# Designing a minibinder against a DUF4142 domain-containing protein

The site on this DUF4142 domain-containing protein from Burkholderiales poses a problem of mixed chemistry. Exposed aliphatic side chains lie among charged residues and a polar loop, so a binder must cover a greasy patch while satisfying the polar groups around it.

Target sequence: MRVQTLRCATLVLALMFGGPAFADKLAEGDQEFLEQAAQNGLAEQSASRLALTKARDQRVRDFAQRMVDEHARVDTELQTLARSKDYTPPKEPSMLQKGKELLIANLGDESFDRRYVSQMGVEAHESNVRLFEAAAREARDPDVKAFATKHLPALRDHLETARTLMETVNPARTIEGKR

Starting minibinder, 68 residues: VNLLDIDEGGPDARPQIRELIAEFQFQRSVVKRAIKRARSPNLRREYIQMLEIIDDVLADLRAKLRAL

Structure prediction before any mutation:
Amino acid sequence: MRVQTLRCATLVLALMFGGPAFADKLAEGDQEFLEQAAQNGLAEQSASRLALTKARDQRVRDFAQRMVDEHARVDTELQTLARSKDYTPPKEPSMLQKGKELLIANLGDESFDRRYVSQMGVEAHESNVRLFEAAAREARDPDVKAFATKHLPALRDHLETARTLMETVNPARTIEGKR
Amino acid sequence: VNLLDIDEGGPDARPQIRELIAEFQFQRSVVKRAIKRARSPNLRREYIQMLEIIDDVLADLRAKLRAL
């Protein structure tokens, strides 16, 4: 068995099968929302802390700092809400999210900035906005619904900022705007 | 061997880079099989994102090898 980067490959394989976690009291859909929202925010914070040390573009580092700060505040509110409902949300990203971060950590300078912005900035926020939109409409617990509604504008703003930033790190955009 | 440690390697990093290329080619094959076996569109999308990152890592390693 190869030991070096097999941790990355083994981690990816392990993450593909994930384990269950749930608690009573909240409707299943509300628990699933809180679980995914917690993991998404923790993944964003973790990948963004990596970007603070690895990204070369100052605008990417500025975005990453904003993601660390703002997702930490959202996570604090989520944890408080979840505990008030006798649900303990995850305290770590999912194993798949951890695996993606380990892979991104192996990228060189320009590839790191581009992939961080495309996957953690744009794609992760597209998924997270859809998650919060669904909860804002469909959550059964009124406090869970209010939480999703409250934070949706900030998540949409994160997504728009990331899309704009993507234009500066995109290879086609980079070729046209090379300096 | 860690990619972050390659810059700290000895006078010739080429064998280390080739070893990493082989390791990521292996990981690529594992992720490709996971894409084929994924039972939901969301899970398949996650694996495709991982494949894209692995392809970027391989491109960076190959470029680094050529620059030495």

All structures and binding outcomes here come from computation, and none has been measured.

In the starting model, the binder's second helix lies across target Leu96, Lys100, Leu103, Ile104 and Leu107, with further contacts from its first helix and N-terminal loop. Each design makes substitutions in the incumbent, the best binder so far, and is compared with it.

1. Glu46Tyr with Met50Leu brings a steep decline in predicted affinity. In the incumbent's second helix, Glu46 forms a salt bridge with target Lys100, and Met50 rests against target Leu96, Lys100 and Leu103. The variant cannot be placed reliably. Losing the charge or branching the flexible methionine side chain could each be responsible.

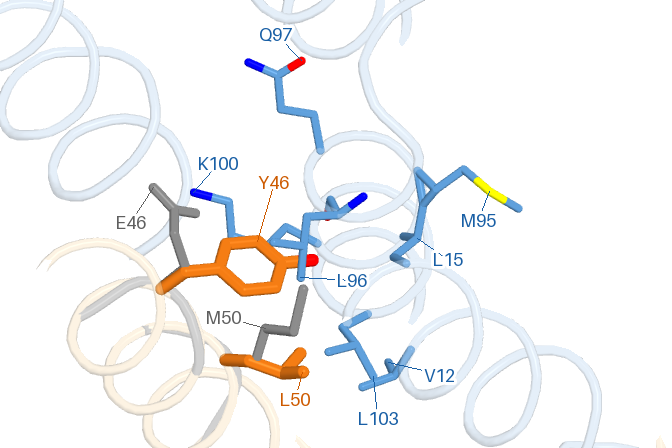
Met50Leu and Glu46Tyr are overlaid on the earlier pose near target Leu96, Lys100 and Leu103, with old side chains gray, new ones orange and target residues blue. Dashes in these pictures mark polar contacts in a single prediction; the discussion ignores those that don't recur across predictions.

2. Phe26Gln with Ile53Tyr is predicted to make a far looser binder. Binder Phe26, in the first helix, has no steady target partner, whereas Ile53 sits centrally among target Lys100, Leu103, Ile104, Leu107, Arg115 and Gln119. No dependable pose emerges. Tyrosine may be too large for that space, although removing the phenylalanine could also disturb the binder's fold.

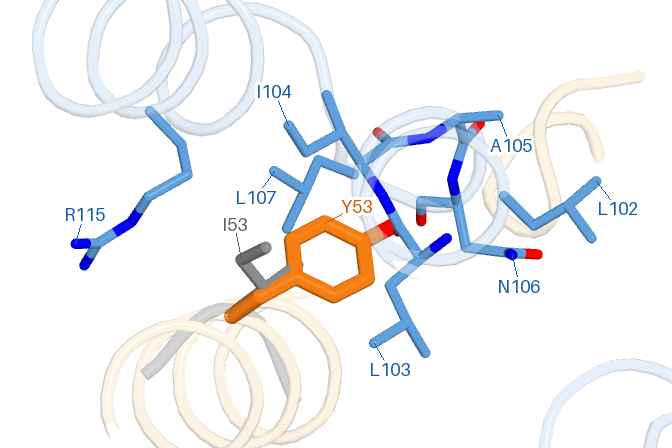
Ile53Tyr is overlaid on the earlier pose beside target Leu103, Ile104 and Leu107.

3. Computed binding after Leu20Phe and Met50Ala is much weaker. Binder Leu20, in the first helix, only grazes target Thr5, while Met50 covers part of the hydrophobic patch. Alanine would probably leave that surface exposed, but the model settles on no clear arrangement, and the added phenylalanine may contribute.

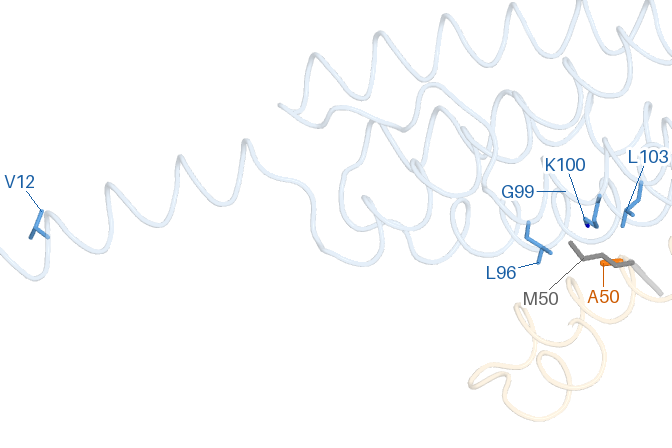
Met50Ala is shown with target Leu96, Lys100 and Leu103.

4. Val57Leu with Asp60Glu improves predicted affinity, and this design becomes the incumbent. Binder Leu57 keeps valine's contacts with target Asn106 and Leu107. Further along the second helix, Glu60 retains the hydrogen bonds to target Ser111 and the Gly108 backbone, and also touches target Leu107. The pose shifts: binder Glu52 gains a hydrogen bond to target Gln119, while binder Phe24 and Glu46 lose contact with target Asn106 and Leu96, respectively. Both substitutions add a carbon while preserving chemistry, so extra reach may be the benefit.

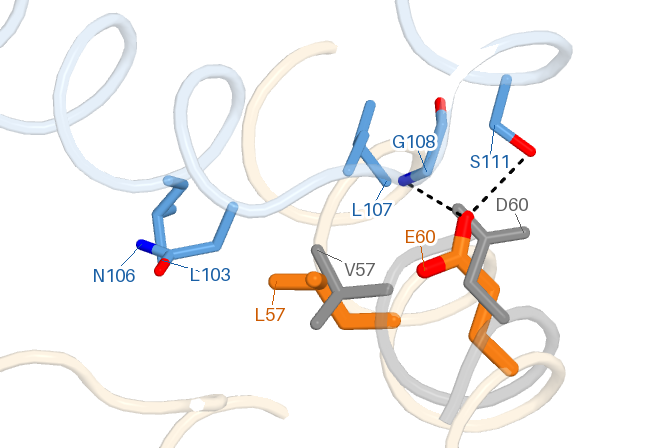
Asp60Glu and Val57Leu appear with target Asn106, Leu107, Gly108 and Ser111.

5. Asn42Gln with Leu57Met is expected to loosen binding greatly. In the incumbent's second helix, Asn42 hydrogen-bonds to target Gln36, and Leu57 lies against target Asn106 and Leu107. The variant's placement is uncertain. A longer amide might misalign the hydrogen bond, or methionine might fit less snugly than leucine.

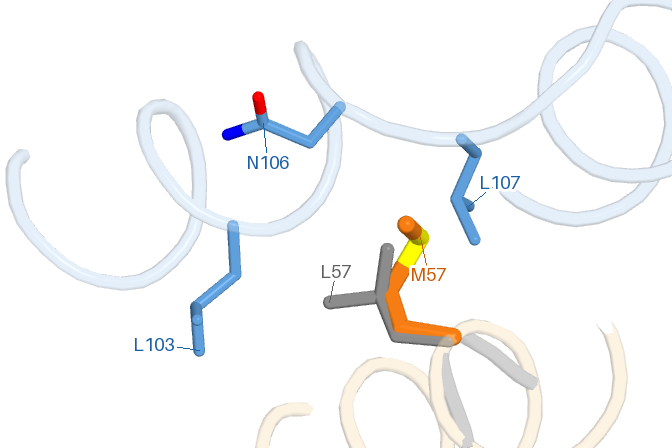
Leu57Met is overlaid on the earlier pose near target Leu103, Asn106 and Leu107.

6. Modelled binding after Phe24Trp and Met50Phe is far weaker. Binder Phe24, in the first helix, just brushes target Leu103, which Met50 contacts along with target Lys100. Bulkier rings converging on the same leucine could crowd the interface, though there is no trustworthy pose to confirm it.

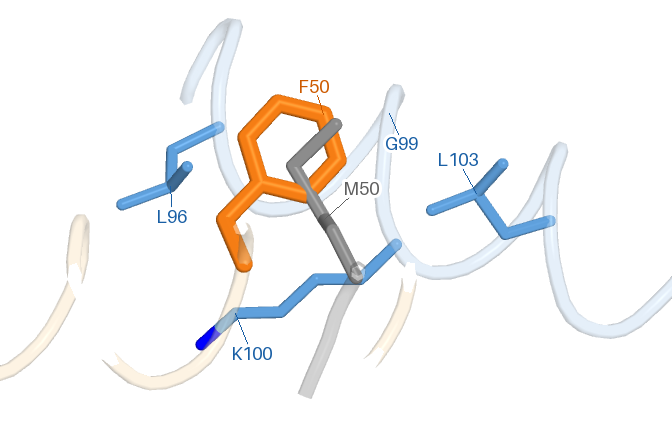
Met50Phe is shown beside target Gly99, Lys100 and Leu103.

7. Glu46Asp with Asp56Phe sharply lowers predicted affinity. Both acids form salt bridges from the binder's second helix, Glu46 to target Lys100 and Asp56 to target Arg114 and Arg115. Shortening one and removing the other plausibly spoils the charge pairing, and the variant finds no convincing position.

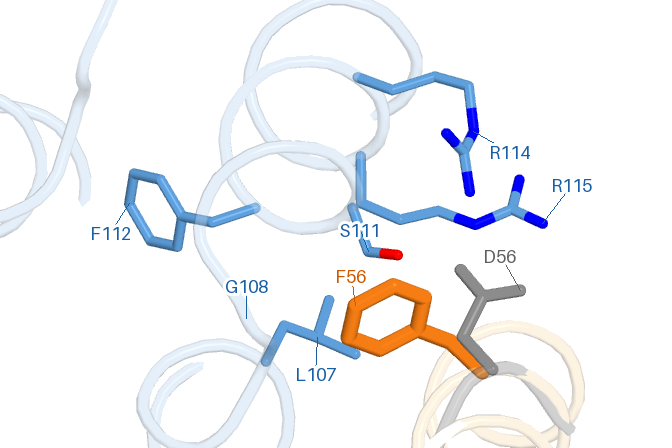
Asp56Phe is overlaid on the earlier pose near target Ser111, Arg114 and Arg115.

8. Leu4Ala with Ile53Val gives what is predicted to be a much looser binder. Leu4, in the binder's N-terminal loop, makes only glancing contact with target Asn106, while binder Ile53 occupies the hydrophobic centre. Both substitutions trim nonpolar surface, but without a reliable pose, the loss cannot be assigned to either.

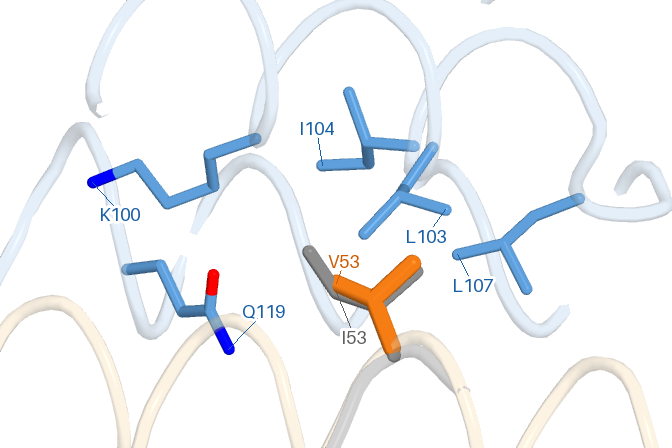
Ile53Val is overlaid on the earlier pose among target Leu103, Ile104 and Leu107.

9. Computed binding after Arg45Gln and Glu60Phe is much weaker. Binder Arg45, in the second helix, hydrogen-bonds to target Ser127 despite the nearby positive charge of target Arg130; glutamine makes no lasting contact. Binder Phe60 gives up the hydrogen bonds to the target loop and meets target Leu102, Leu103 and Asn106 in a different pose. The new packing apparently fails to repay the lost polar interactions.

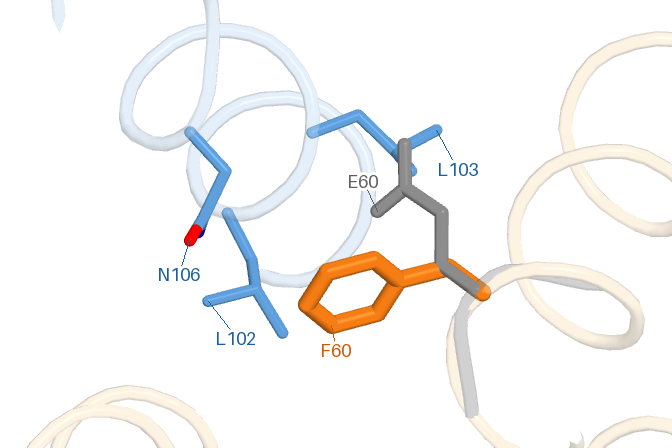
Glu60Phe is shown near target Leu102, Leu103 and Asn106, with the old binder overlaid on the new pose.

10. Leu4Asp with Ile53Tyr produces a large drop in predicted affinity. Binder Leu4 has little contact to lose, whereas Ile53 is surrounded by target side chains. The complex is poorly defined, but a second loss involving this tyrosine strengthens the suspicion that its ring does not fit.

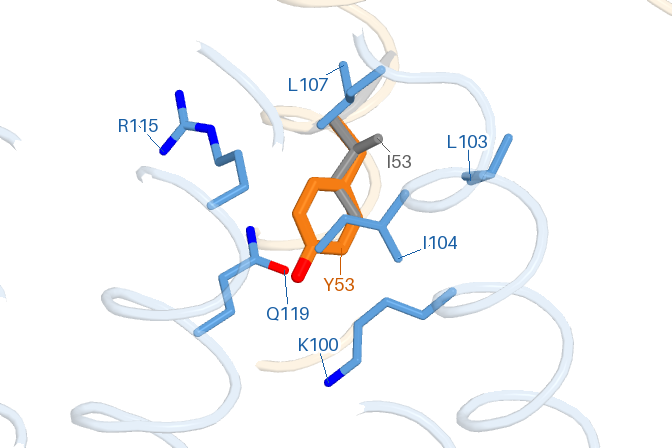
Ile53Tyr is overlaid on the earlier pose among target Ile104, Leu107, Arg115 and Gln119.

11. Ile53Val with Leu57Ile is expected to make the binder far looser. These binder positions lie a helical turn apart and share target Leu107. Moving the branch at 57 closer to the backbone while shortening its neighbour may upset their joint packing, although the variant yields no credible pose to inspect.

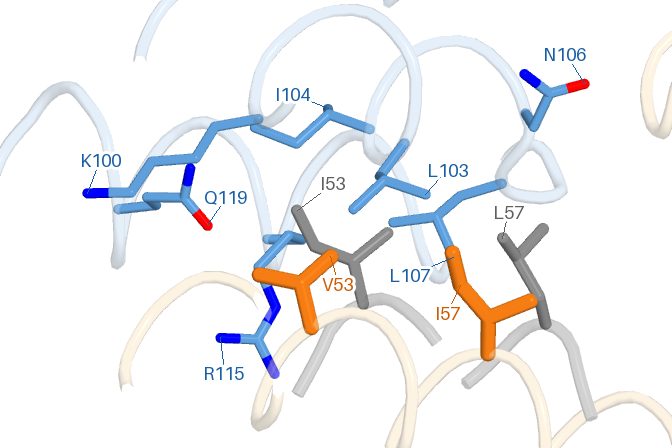
Ile53Val and Leu57Ile appear with target Leu103, Asn106 and Leu107.

12. Modelled binding after Leu4Asp and Phe24Tyr is much stronger, and both pass into the new incumbent. Where leucine skimmed target Asn106, binder Asp4 lies against target Gly108 and hydrogen-bonds to the backbone of target Asp109, despite their like charges. Binder Tyr24 trades a faint contact with target Leu103 for a hydrogen bond to target Asn106, presumably through its hydroxyl. Binder Leu3 also gains a backbone-to-backbone hydrogen bond with that asparagine, while binder Glu60 stops touching target Leu107. The added polar contacts probably explain the gain. Because Leu4Asp is accommodated here, tyrosine looks the likelier cause of the loss in design 10.

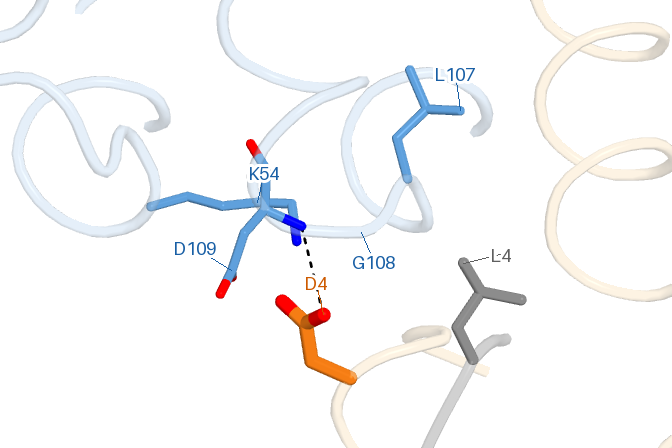
Leu4Asp is shown near target Lys54, Gly108 and Asp109, with the old binder overlaid on the new pose.

13. Val1Met with Ile53Thr causes a severe decline in predicted affinity. The binder's terminal Val1 scarcely reaches target Asn106, while threonine at 53 would bring a hydroxyl among target Leu103, Ile104 and Leu107. Burying that polar group is a plausible cost, though the variant's geometry is unresolved.

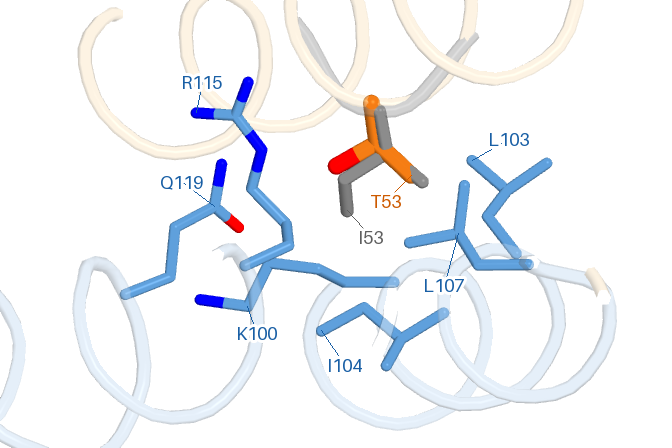
Ile53Thr is overlaid on the earlier pose beside target Leu103, Ile104 and Leu107.

14. Met50Tyr with Glu60Leu is computed to make a far looser binder. The pose changes, with binder Tyr50 touching target Leu96 in place of Lys100 and Leu103. Binder Leu60, whose side chain cannot hydrogen-bond, leaves target Gly108 and Ser111 for Leu103 and Asn106. As in design 9, a nonpolar residue at 60 may draw the helix toward the greasy patch and out of register.

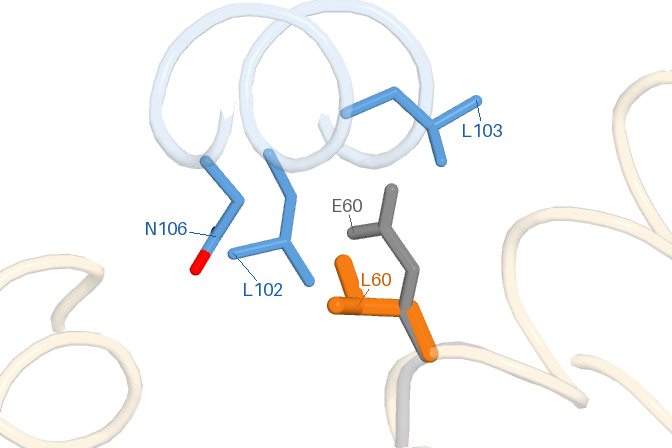
Glu60Leu appears near target Leu102, Leu103 and Asn106, with the old binder overlaid on the new pose.

15. Predicted binding after Asn2Pro and Ile53Val is stronger, making this the incumbent. In the binder's loop, Pro2 gives up asparagine's hydrogen bond to target Lys54 and lightly brushes target Ala105 and Asn106. Binder Val53 keeps target Leu103, Ile104, Leu107 and Arg115 but loses Lys100 and Gln119, while binder Leu57 now reaches target Leu103. The contacts alone do not explain the gain; proline may stiffen the loop, or valine may let the helix settle closer. Given designs 8 and 11, valine's effect seems to depend on its company, or its partners caused those losses.

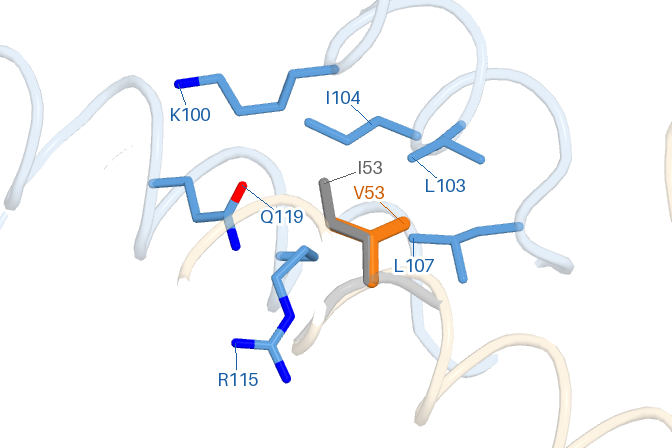
Ile53Val is shown among target Leu103, Ile104, Leu107 and Arg115.

16. Leu3Phe with Glu60Arg leaves predicted affinity far below the incumbent's. Binder Leu3 bonds through its backbone to target Asn106, and binder Glu60 holds target Gly108 and Ser111 close to the acidic Glu110. Arginine might seem to suit that neighbour, yet no reliable complex results. Its side chain cannot accept hydrogen bonds as glutamate does, which may matter more, although phenylalanine could also disturb the binder's loop.

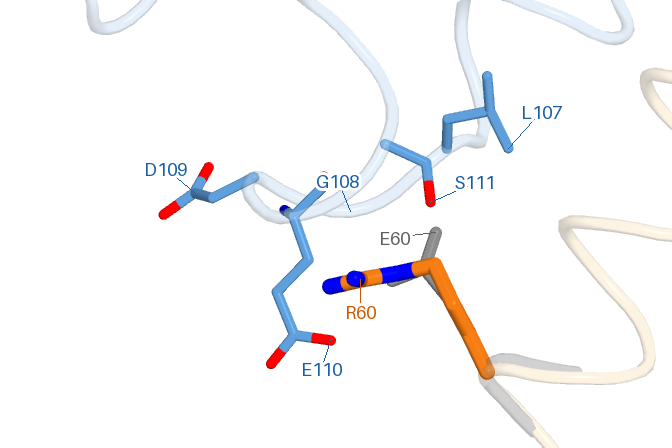
Glu60Arg is overlaid on the earlier pose near target Gly108, Glu110 and Ser111.

17. Met50Val with Glu60Trp is expected to give a much looser binder. Valine may fall short of methionine's partners, target Lys100 and Leu103, and tryptophan offers no carboxylate to target Gly108 and Ser111. Either could account for the loss, and the binder's position remains undetermined.

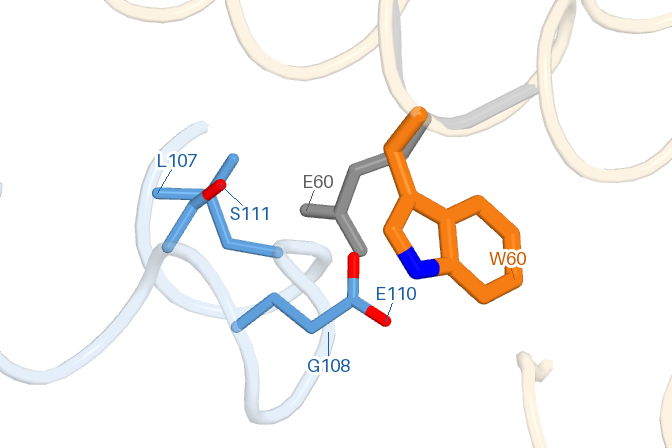
Glu60Trp is overlaid on the earlier pose beside target Leu107, Gly108 and Ser111.

The best overall is design 15, which carries Asn2Pro, Leu4Asp, Phe24Tyr, Ile53Val, Val57Leu and Asp60Glu. It is predicted to bind far better than the start, with a confidently modelled interface.

Final sequence: VPLDDIDEGGPDARPQIRELIAEYQFQRSVVKRAIKRARSPNLRREYIQMLEVIDDLLAELRAKLRAL

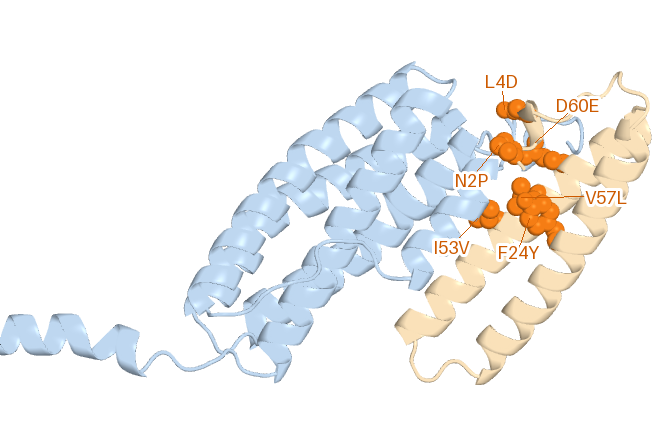
The final complex shows the target in pale blue and the binder in pale orange, with substituted side chains as orange spheres.

The predictions favor a helix with a nonpolar stripe of moderate bulk: binder Met50, Val53, Ile54 and Leu57 over target Leu103, Ile104 and Leu107, with binder Leu43 and Tyr47 against target Leu96. Position 53 takes isoleucine or, in the final context, valine. Around the stripe, they favor acids at binder 46, 52 and 56 facing target Lys100 and Arg115, and binder Gln49 hydrogen-bonding to target Lys100, Gln119 and Glu123. The target's Asn106 to Ser111 stretch suits hydrogen-bonding partners, supplied by binder Glu60, Tyr24 and the Leu3 backbone, with Asp4 alongside.

The predictions argue against replacing binder Met50, placing tyrosine or threonine at 53, exchanging Leu57 for methionine or isoleucine, or removing the carboxylates at 56 and 60. Every substitution comes paired with another, so these warnings are firmest where losses recur with different partners, at binder positions 50, 53 and 60.